User: The target is Aspergillus translationally-controlled tumor protein homolog.

Target sequence: MTLFTDVISGDEMFSDAFPIKVVDDIVYEVDCAMIEVDREHEVFTEEEEEEEDNTILVNNLVHSFNLTRTSLDKKTYMLYLKGYMKKILKHVKETNPDRAEAFEQGAAQYAKKIIANFKDLEHYVGASVDPDAMVAILNYREDGVTPYFTFWKDGLRTKV

Starting minibinder: QEELSEEDRKRIAAAIYRAIIAEYQGPNNPYGPGSPRSRRFLRRLAEVIRRNYGDLPSWFSEVLDELERQ

The two are predicted to dock like this:
């Protein structure tokens, strides 16, 4: 199993147990699904014994990797992204300098897509909740029901 | 050069953390606001924030105090 980890936080973001596509040579798009999981109970309350609802629906990637939902307004997201991209560009220049130009051009172009659809997107941080690290994006496929996450390819490293 | 100022980085961090807290306390939290899982997460988040960002604005300290009282 190959794990994809955040180069800034070290958080495990996803694995190849999920369907992965490389898009525009700049992001991974990772398909996920809503699953039912058992509801956690407090042991010493009788009120919980009378609840009829014993499962909840959660996103399987979110649940498996302890991703945490956040939200940012567009202005704050753009400021965050500017700082994040400079950190990743520095990382790319240090580890694979031939990639730097493609990263700069591709990231700028993909960011326009994010901003154009901003209100329809959900934002997630990794398990450590590191605000300097990647904010992954959840969207839905054209069928309206299949969720997928977008992760910056150059912000991840692989671990076997 | 062109790096975010430390003040800007702190503002972004505070915004991210505030939004996480609001999501866990709101209707979009699939685990349910007030659930054992949500309470444990929020207490741990408060500990992380205090450890790493002890000089955050006073309004944020009030938010953390409320979380720790849960």

Expert: All structures and binding effects here are computed, not measured.

User: Does mutating I to F at position 12 and Y to K at 31 weaken the binder?

Expert: Yes, predicted binding is far weaker. Binder I12 originally rests against target L79 and Y80, while binder Y31 contacts target I56 and V58 and hydrogen-bonds to H63. The mutant cannot be placed reliably, so its contacts are unknown. The start remains the template, the best design so far.

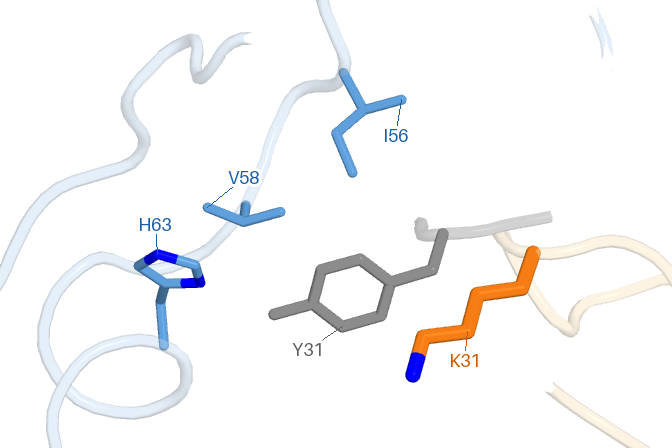
Y to K at position 31 near target I56, V58 and H63, with the old side chain gray, the new orange and the target blue. The close-ups each come from a single predicted structure, whose polar contacts are dashed; only those that persist from model to model count as bonds in the text.

User: Is it worse than the template with Y to I at position 17, A to H at 19, P to Y at 36 and F to N at 41?

Expert: Yes, it is predicted to bind worse. Binder I17 loses target V129 and P131, and binder N41 only grazes target T68. Removing two rings from this largely nonpolar patch may outweigh binder H19's new hydrogen bond to target S71.

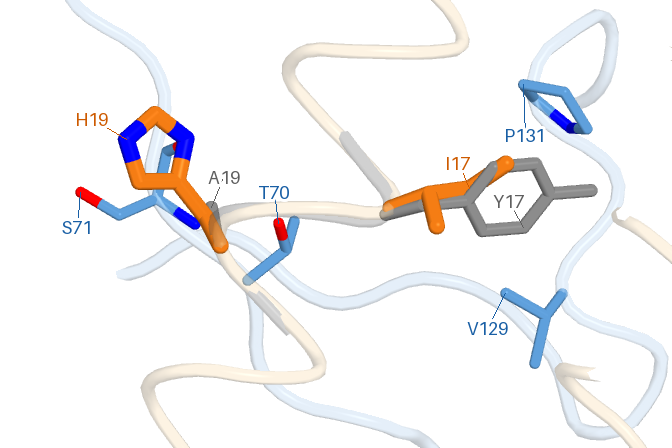
A to H at position 19 and Y to I at 17, near target S71, V129 and P131.

User: After E to P at position 6 and A to G at 19, how well does it bind?

Expert: Better, by prediction, so this becomes the template. Position 6 has no lasting contact either way. Binder G19 eases off target T70 and S71, which gain hydrogen bonds from binder I20 and E23 respectively. Losing the methyl group may let the first helix settle closer, though neither mutation is tested alone.

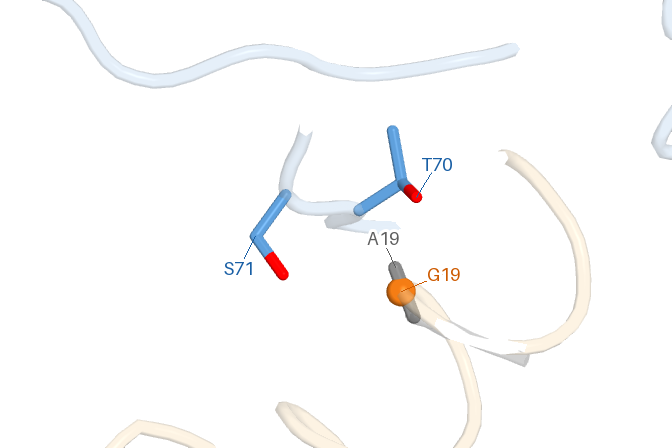
A to G at position 19, near target T70 and S71.

User: Do I to L at position 20, P to A at 30, R to V at 40 and F to M at 41 hurt or help?

Expert: They hurt predicted binding. Binder L20 preserves the old contacts, but A30 only brushes target V58, binder V40 loses the salt bridge to target E40, and binder M41 loses target V129.

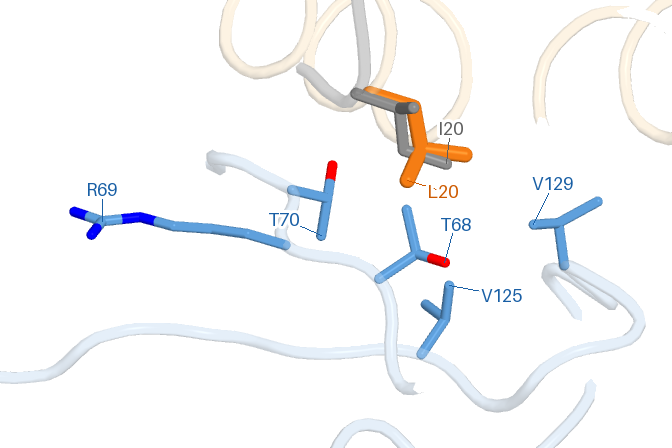
I to L at position 20, near target T68, T70 and V129.

User: Might L to W at position 4, G to S at 19, P to R at 36 and R to H at 37 weaken it?

Expert: Not weaker, just equivalent in the model. Binder W4 reaches further, to target Y80, Y84 and K87, but hydrogen bonds from binder positions 20 and 37 to target T70 and N66 disappear. Gains and losses may cancel, and the template stays.

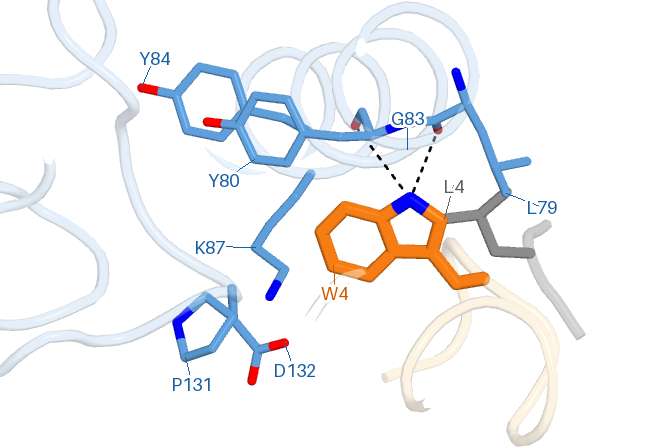
L to W at position 4, near target Y80, Y84 and K87.

User: Is binding worse after Y to F at position 17, I to L at 20, E to N at 23 and G to K at 34?

Expert: No, it is predicted to be better, and all four enter the template. Binder F17 keeps target P131, while binder L20 shifts from target V129 to V125. Binder N23 gives up a salt bridge to target R69 but still hydrogen-bonds to S71. Binder K34 makes no stable contact, though nearby R37 gains hydrogen bonds to the target backbone at V62 and H63. No single mutation can be credited.

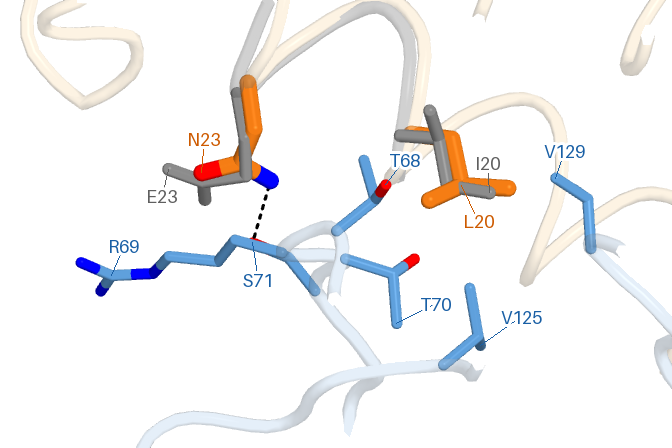
I to L at position 20 and E to N at 23, near target R69, S71 and V125.

User: How well does it bind with S to T at position 5 and I to V at 12?

Expert: About as well, by prediction, so neither is kept. Position 5 stays off the interface, and the smaller binder V12 still reaches target L79 and Y80.

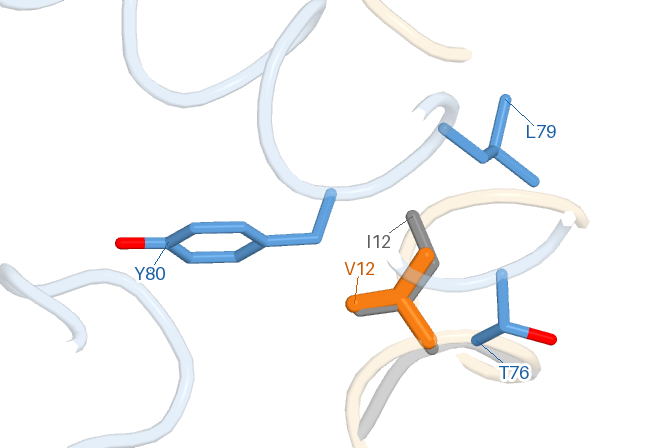
I to V at position 12, near target L79 and Y80.

User: Say whether N to Q at position 28 with L to Y at 45 hurts or helps.

Expert: It greatly hurts predicted binding. Binder Q28 retains target R69. Binder L45 only skims target V129, whereas tyrosine lies against A127 through V129 and adds a hydrogen bond. These contacts do not explain the drop.

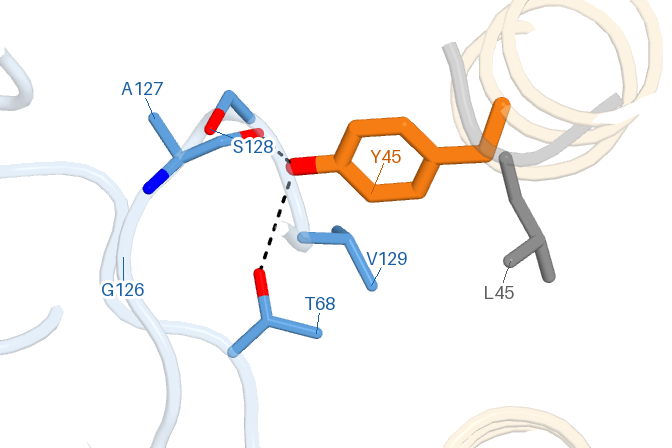
L to Y at position 45, near target A127, S128 and V129.

User: Would I to S at position 12, I to V at 16, G to T at 19 and N to I at 28 weaken it?

Expert: Yes, modelled binding is far weaker. Binder positions 16 and 20 lose their backbone hydrogen bonds to target T70, although binder T19 forms its own bond there. Binder S12 still meets target L79 and Y80, but its hydroxyl probably suits that greasy surface poorly.

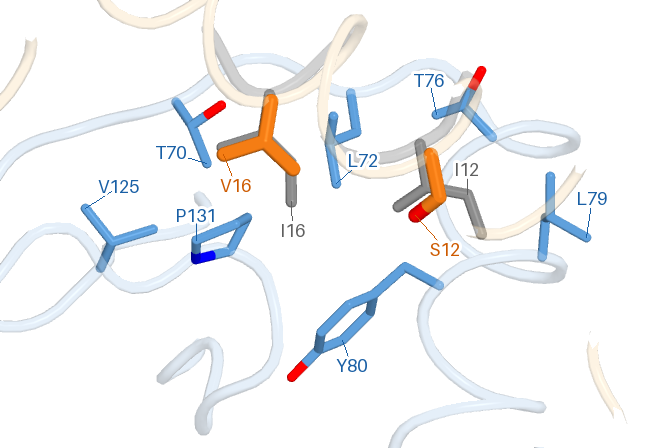
I to V at position 16 and I to S at 12, near target T70, L79 and Y80.

User: Is it worse than the template after R to Q at position 39 and V to A at 48?

Expert: No, predicted binding is about the same, and the template stays. Neither residue at binder position 39 engages the target, and binder A48 maintains valine's contact with target V129.

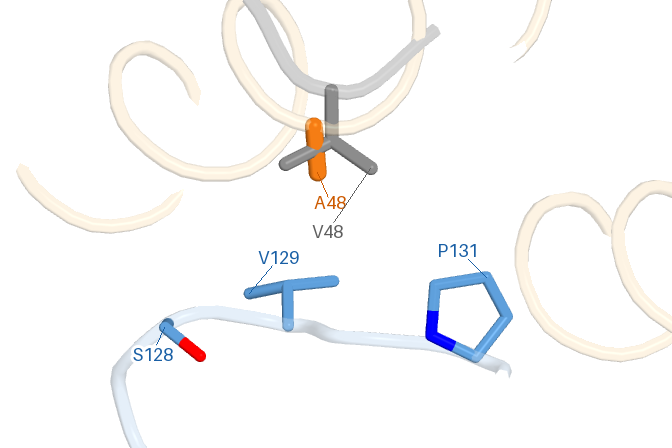
V to A at position 48, near target V129.

User: How does it fare with Y to F at position 31 and F to Y at 41?

Expert: It is expected to bind less well. Lacking the hydroxyl, binder F31 loses the hydrogen bond to target H63 and holds only I56. Binder Y41, with an added hydroxyl, loosens against target T68 and V129. Either could be responsible.

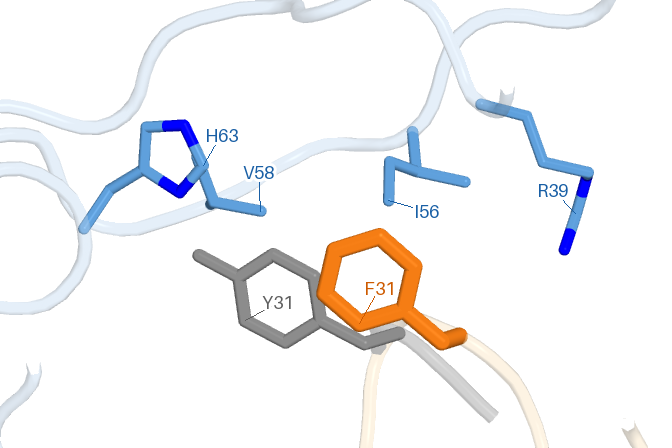
Y to F at position 31, near target I56, V58 and H63.

User: Do Q to L at position 1, R to G at 9, P to K at 36 and R to Y at 44 help or hurt?

Expert: They hurt, according to the model. Binder Y44 retains target S128 and V129, but position 1 loses its hydrogen bond to target K86, and position 9 its salt bridge to target D132. Glycine may also destabilize the first helix.

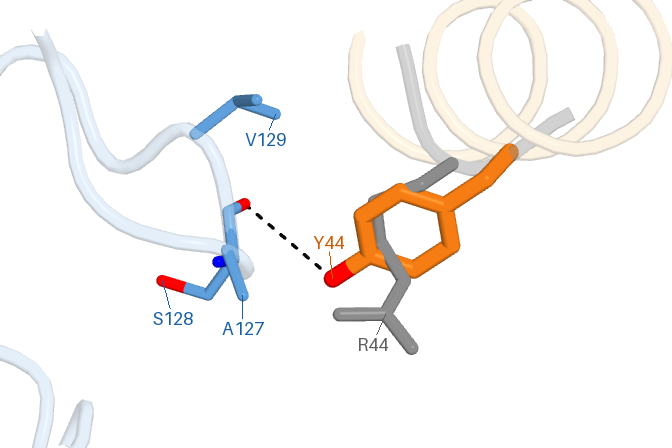
R to Y at position 44, near target S128 and V129.

User: Do R to L at position 37 and F to I at 41 make a weaker binder?

Expert: Yes, weaker by prediction. Binder R37 hydrogen-bonds to target V62, H63 and N66, which leucine's side chain cannot do. Binder I41 loses target V129 and scarcely reaches T68.

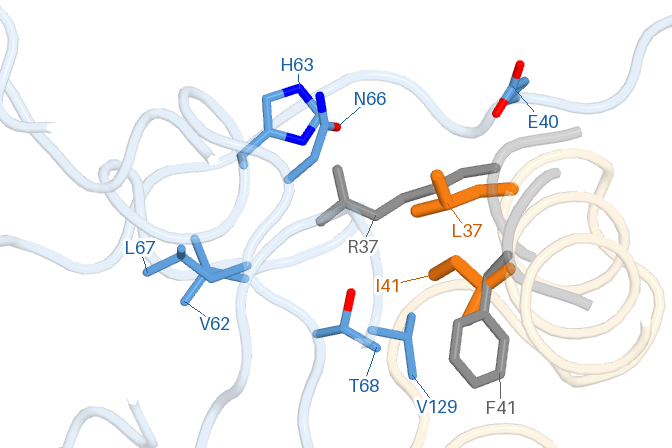
R to L at position 37 and F to I at 41, near target H63, N66, T68 and V129.

User: Is binding worse with I to M at position 16 and N to Q at 28?

Expert: No, it is computed to be similar, and neither is kept. Binder M16 adds packing against target T70, Y80 and V125 without evident benefit. Binder Q28 again retains target R69, and its tolerance here points to Y45 in the binder as the cause of that earlier large drop.

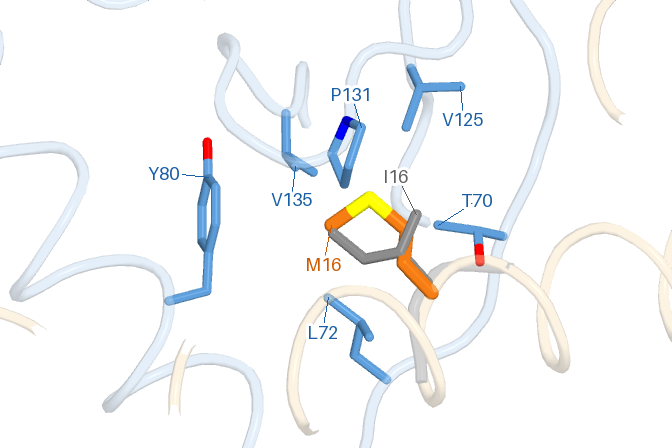
I to M at position 16, near target L72, Y80, V125 and P131.

User: After E to V at position 3, D to A at 8, A to G at 15 and I to Q at 16, how well does it bind?

Expert: Less well, the prediction suggests. Binder positions 4 and 8 lose target L79. Binder Q16 still meets target L72 and P131 but loses the backbone bond to T70, and its amide may suit these nonpolar neighbors poorly.

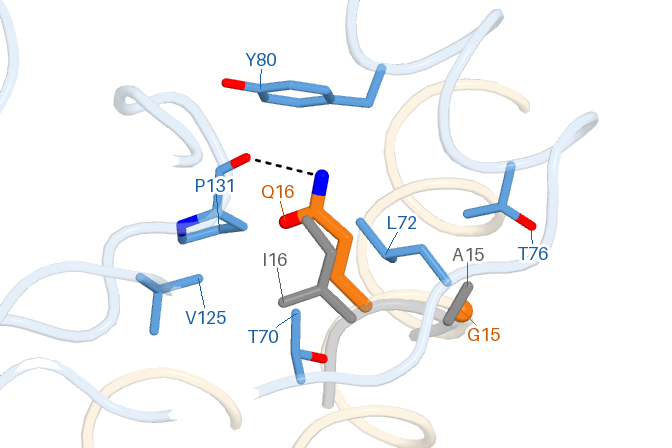
I to Q at position 16 and A to G at 15, near target T70, L72 and P131.

User: Say whether F to A at position 17 with S to R at 35 hurts or helps.

Expert: It hurts badly in the model. Binder A17 no longer reaches target P131. Binder R35 gains a salt bridge to target E52 but also meets the like-charged target R39. Lost packing and repulsion may both contribute.

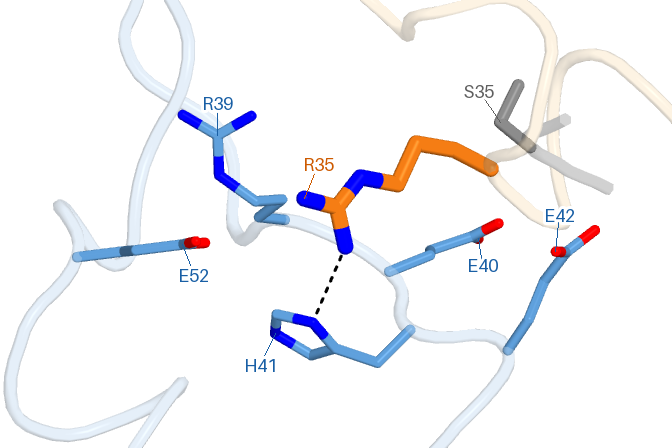
S to R at position 35, near target R39 and E52.

User: Might E to D at position 2, N to R at 28, F to Q at 41 and V to A at 48 weaken it?

Expert: Yes, predicted binding weakens. Binder D2 gains a salt bridge to target K86, but binder R28 puts positive charge beside target R69. Binder Q41 trades packing against target T68 and V129 for a hydrogen bond to T68, probably a poor exchange.

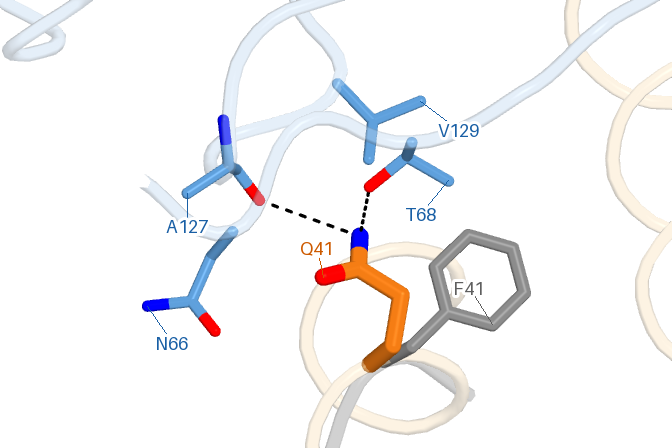
F to Q at position 41, near target T68 and V129.

User: Is it worse than the template with F to Y at position 17, L to K at 20, R to E at 37 and R to A at 44?

Expert: Yes, predicted binding is far worse. Binder E37 loses arginine's hydrogen bonds and faces the like-charged target E40. Binder K20 brings charge to a largely nonpolar site, and A44 loses target S128 and V129. Binder Y17, present in earlier templates, seems less suspect.

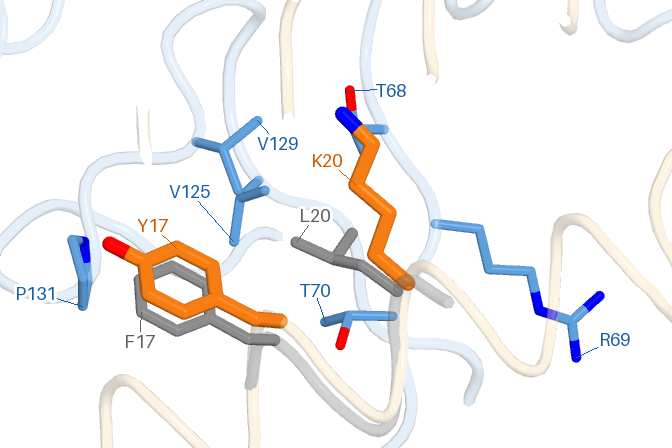
L to K at position 20 and F to Y at 17, near target T68, V129 and P131.

User: Which design is best overall?

Expert: The predictions favor the template carrying E to P at position 6, Y to F at 17, A to G at 19, I to L at 20, E to N at 23 and G to K at 34. Its interface is confidently modelled.

Final sequence: QEELSPEDRKRIAAAIFRGLIANYQGPNNPYGPKSPRSRRFLRRLAEVIRRNYGDLPSWFSEVLDELERQ

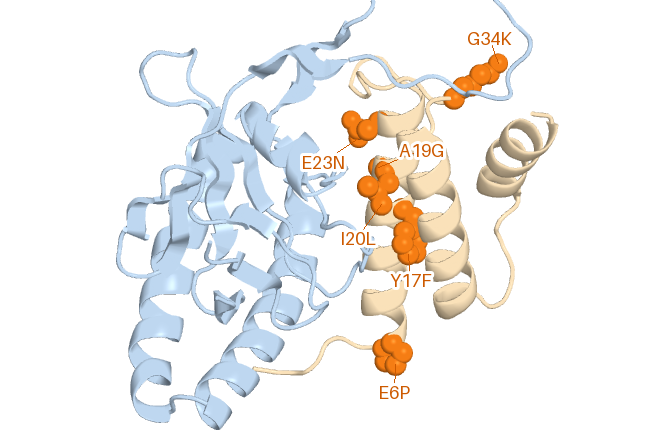
The final complex, with the target pale blue, the binder pale orange and mutated side chains as orange spheres.

User: What does this target want from a binder?

Expert: Mutations come in groups, so individual preferences are inferred. On the binder's first helix, the predictions favor nonpolar side chains: I or V at 12 against target L79 and Y80, I or M at 16 against target L72, a ring at 17 against target P131, and L or I at 20 against target T68 and T70. Glycine suits position 19.

In the binder's loop and second helix, they favor Y31 and R37 for hydrogen bonds around target H63, and phenylalanine at 41 against target T68 and V129. Every design replacing that phenylalanine fares worse.

They disfavor polar residues at the nonpolar positions, tyrosine at 45, and like charges beside target R39, E40 or R69. Extra contacts alone do not ensure better predicted binding.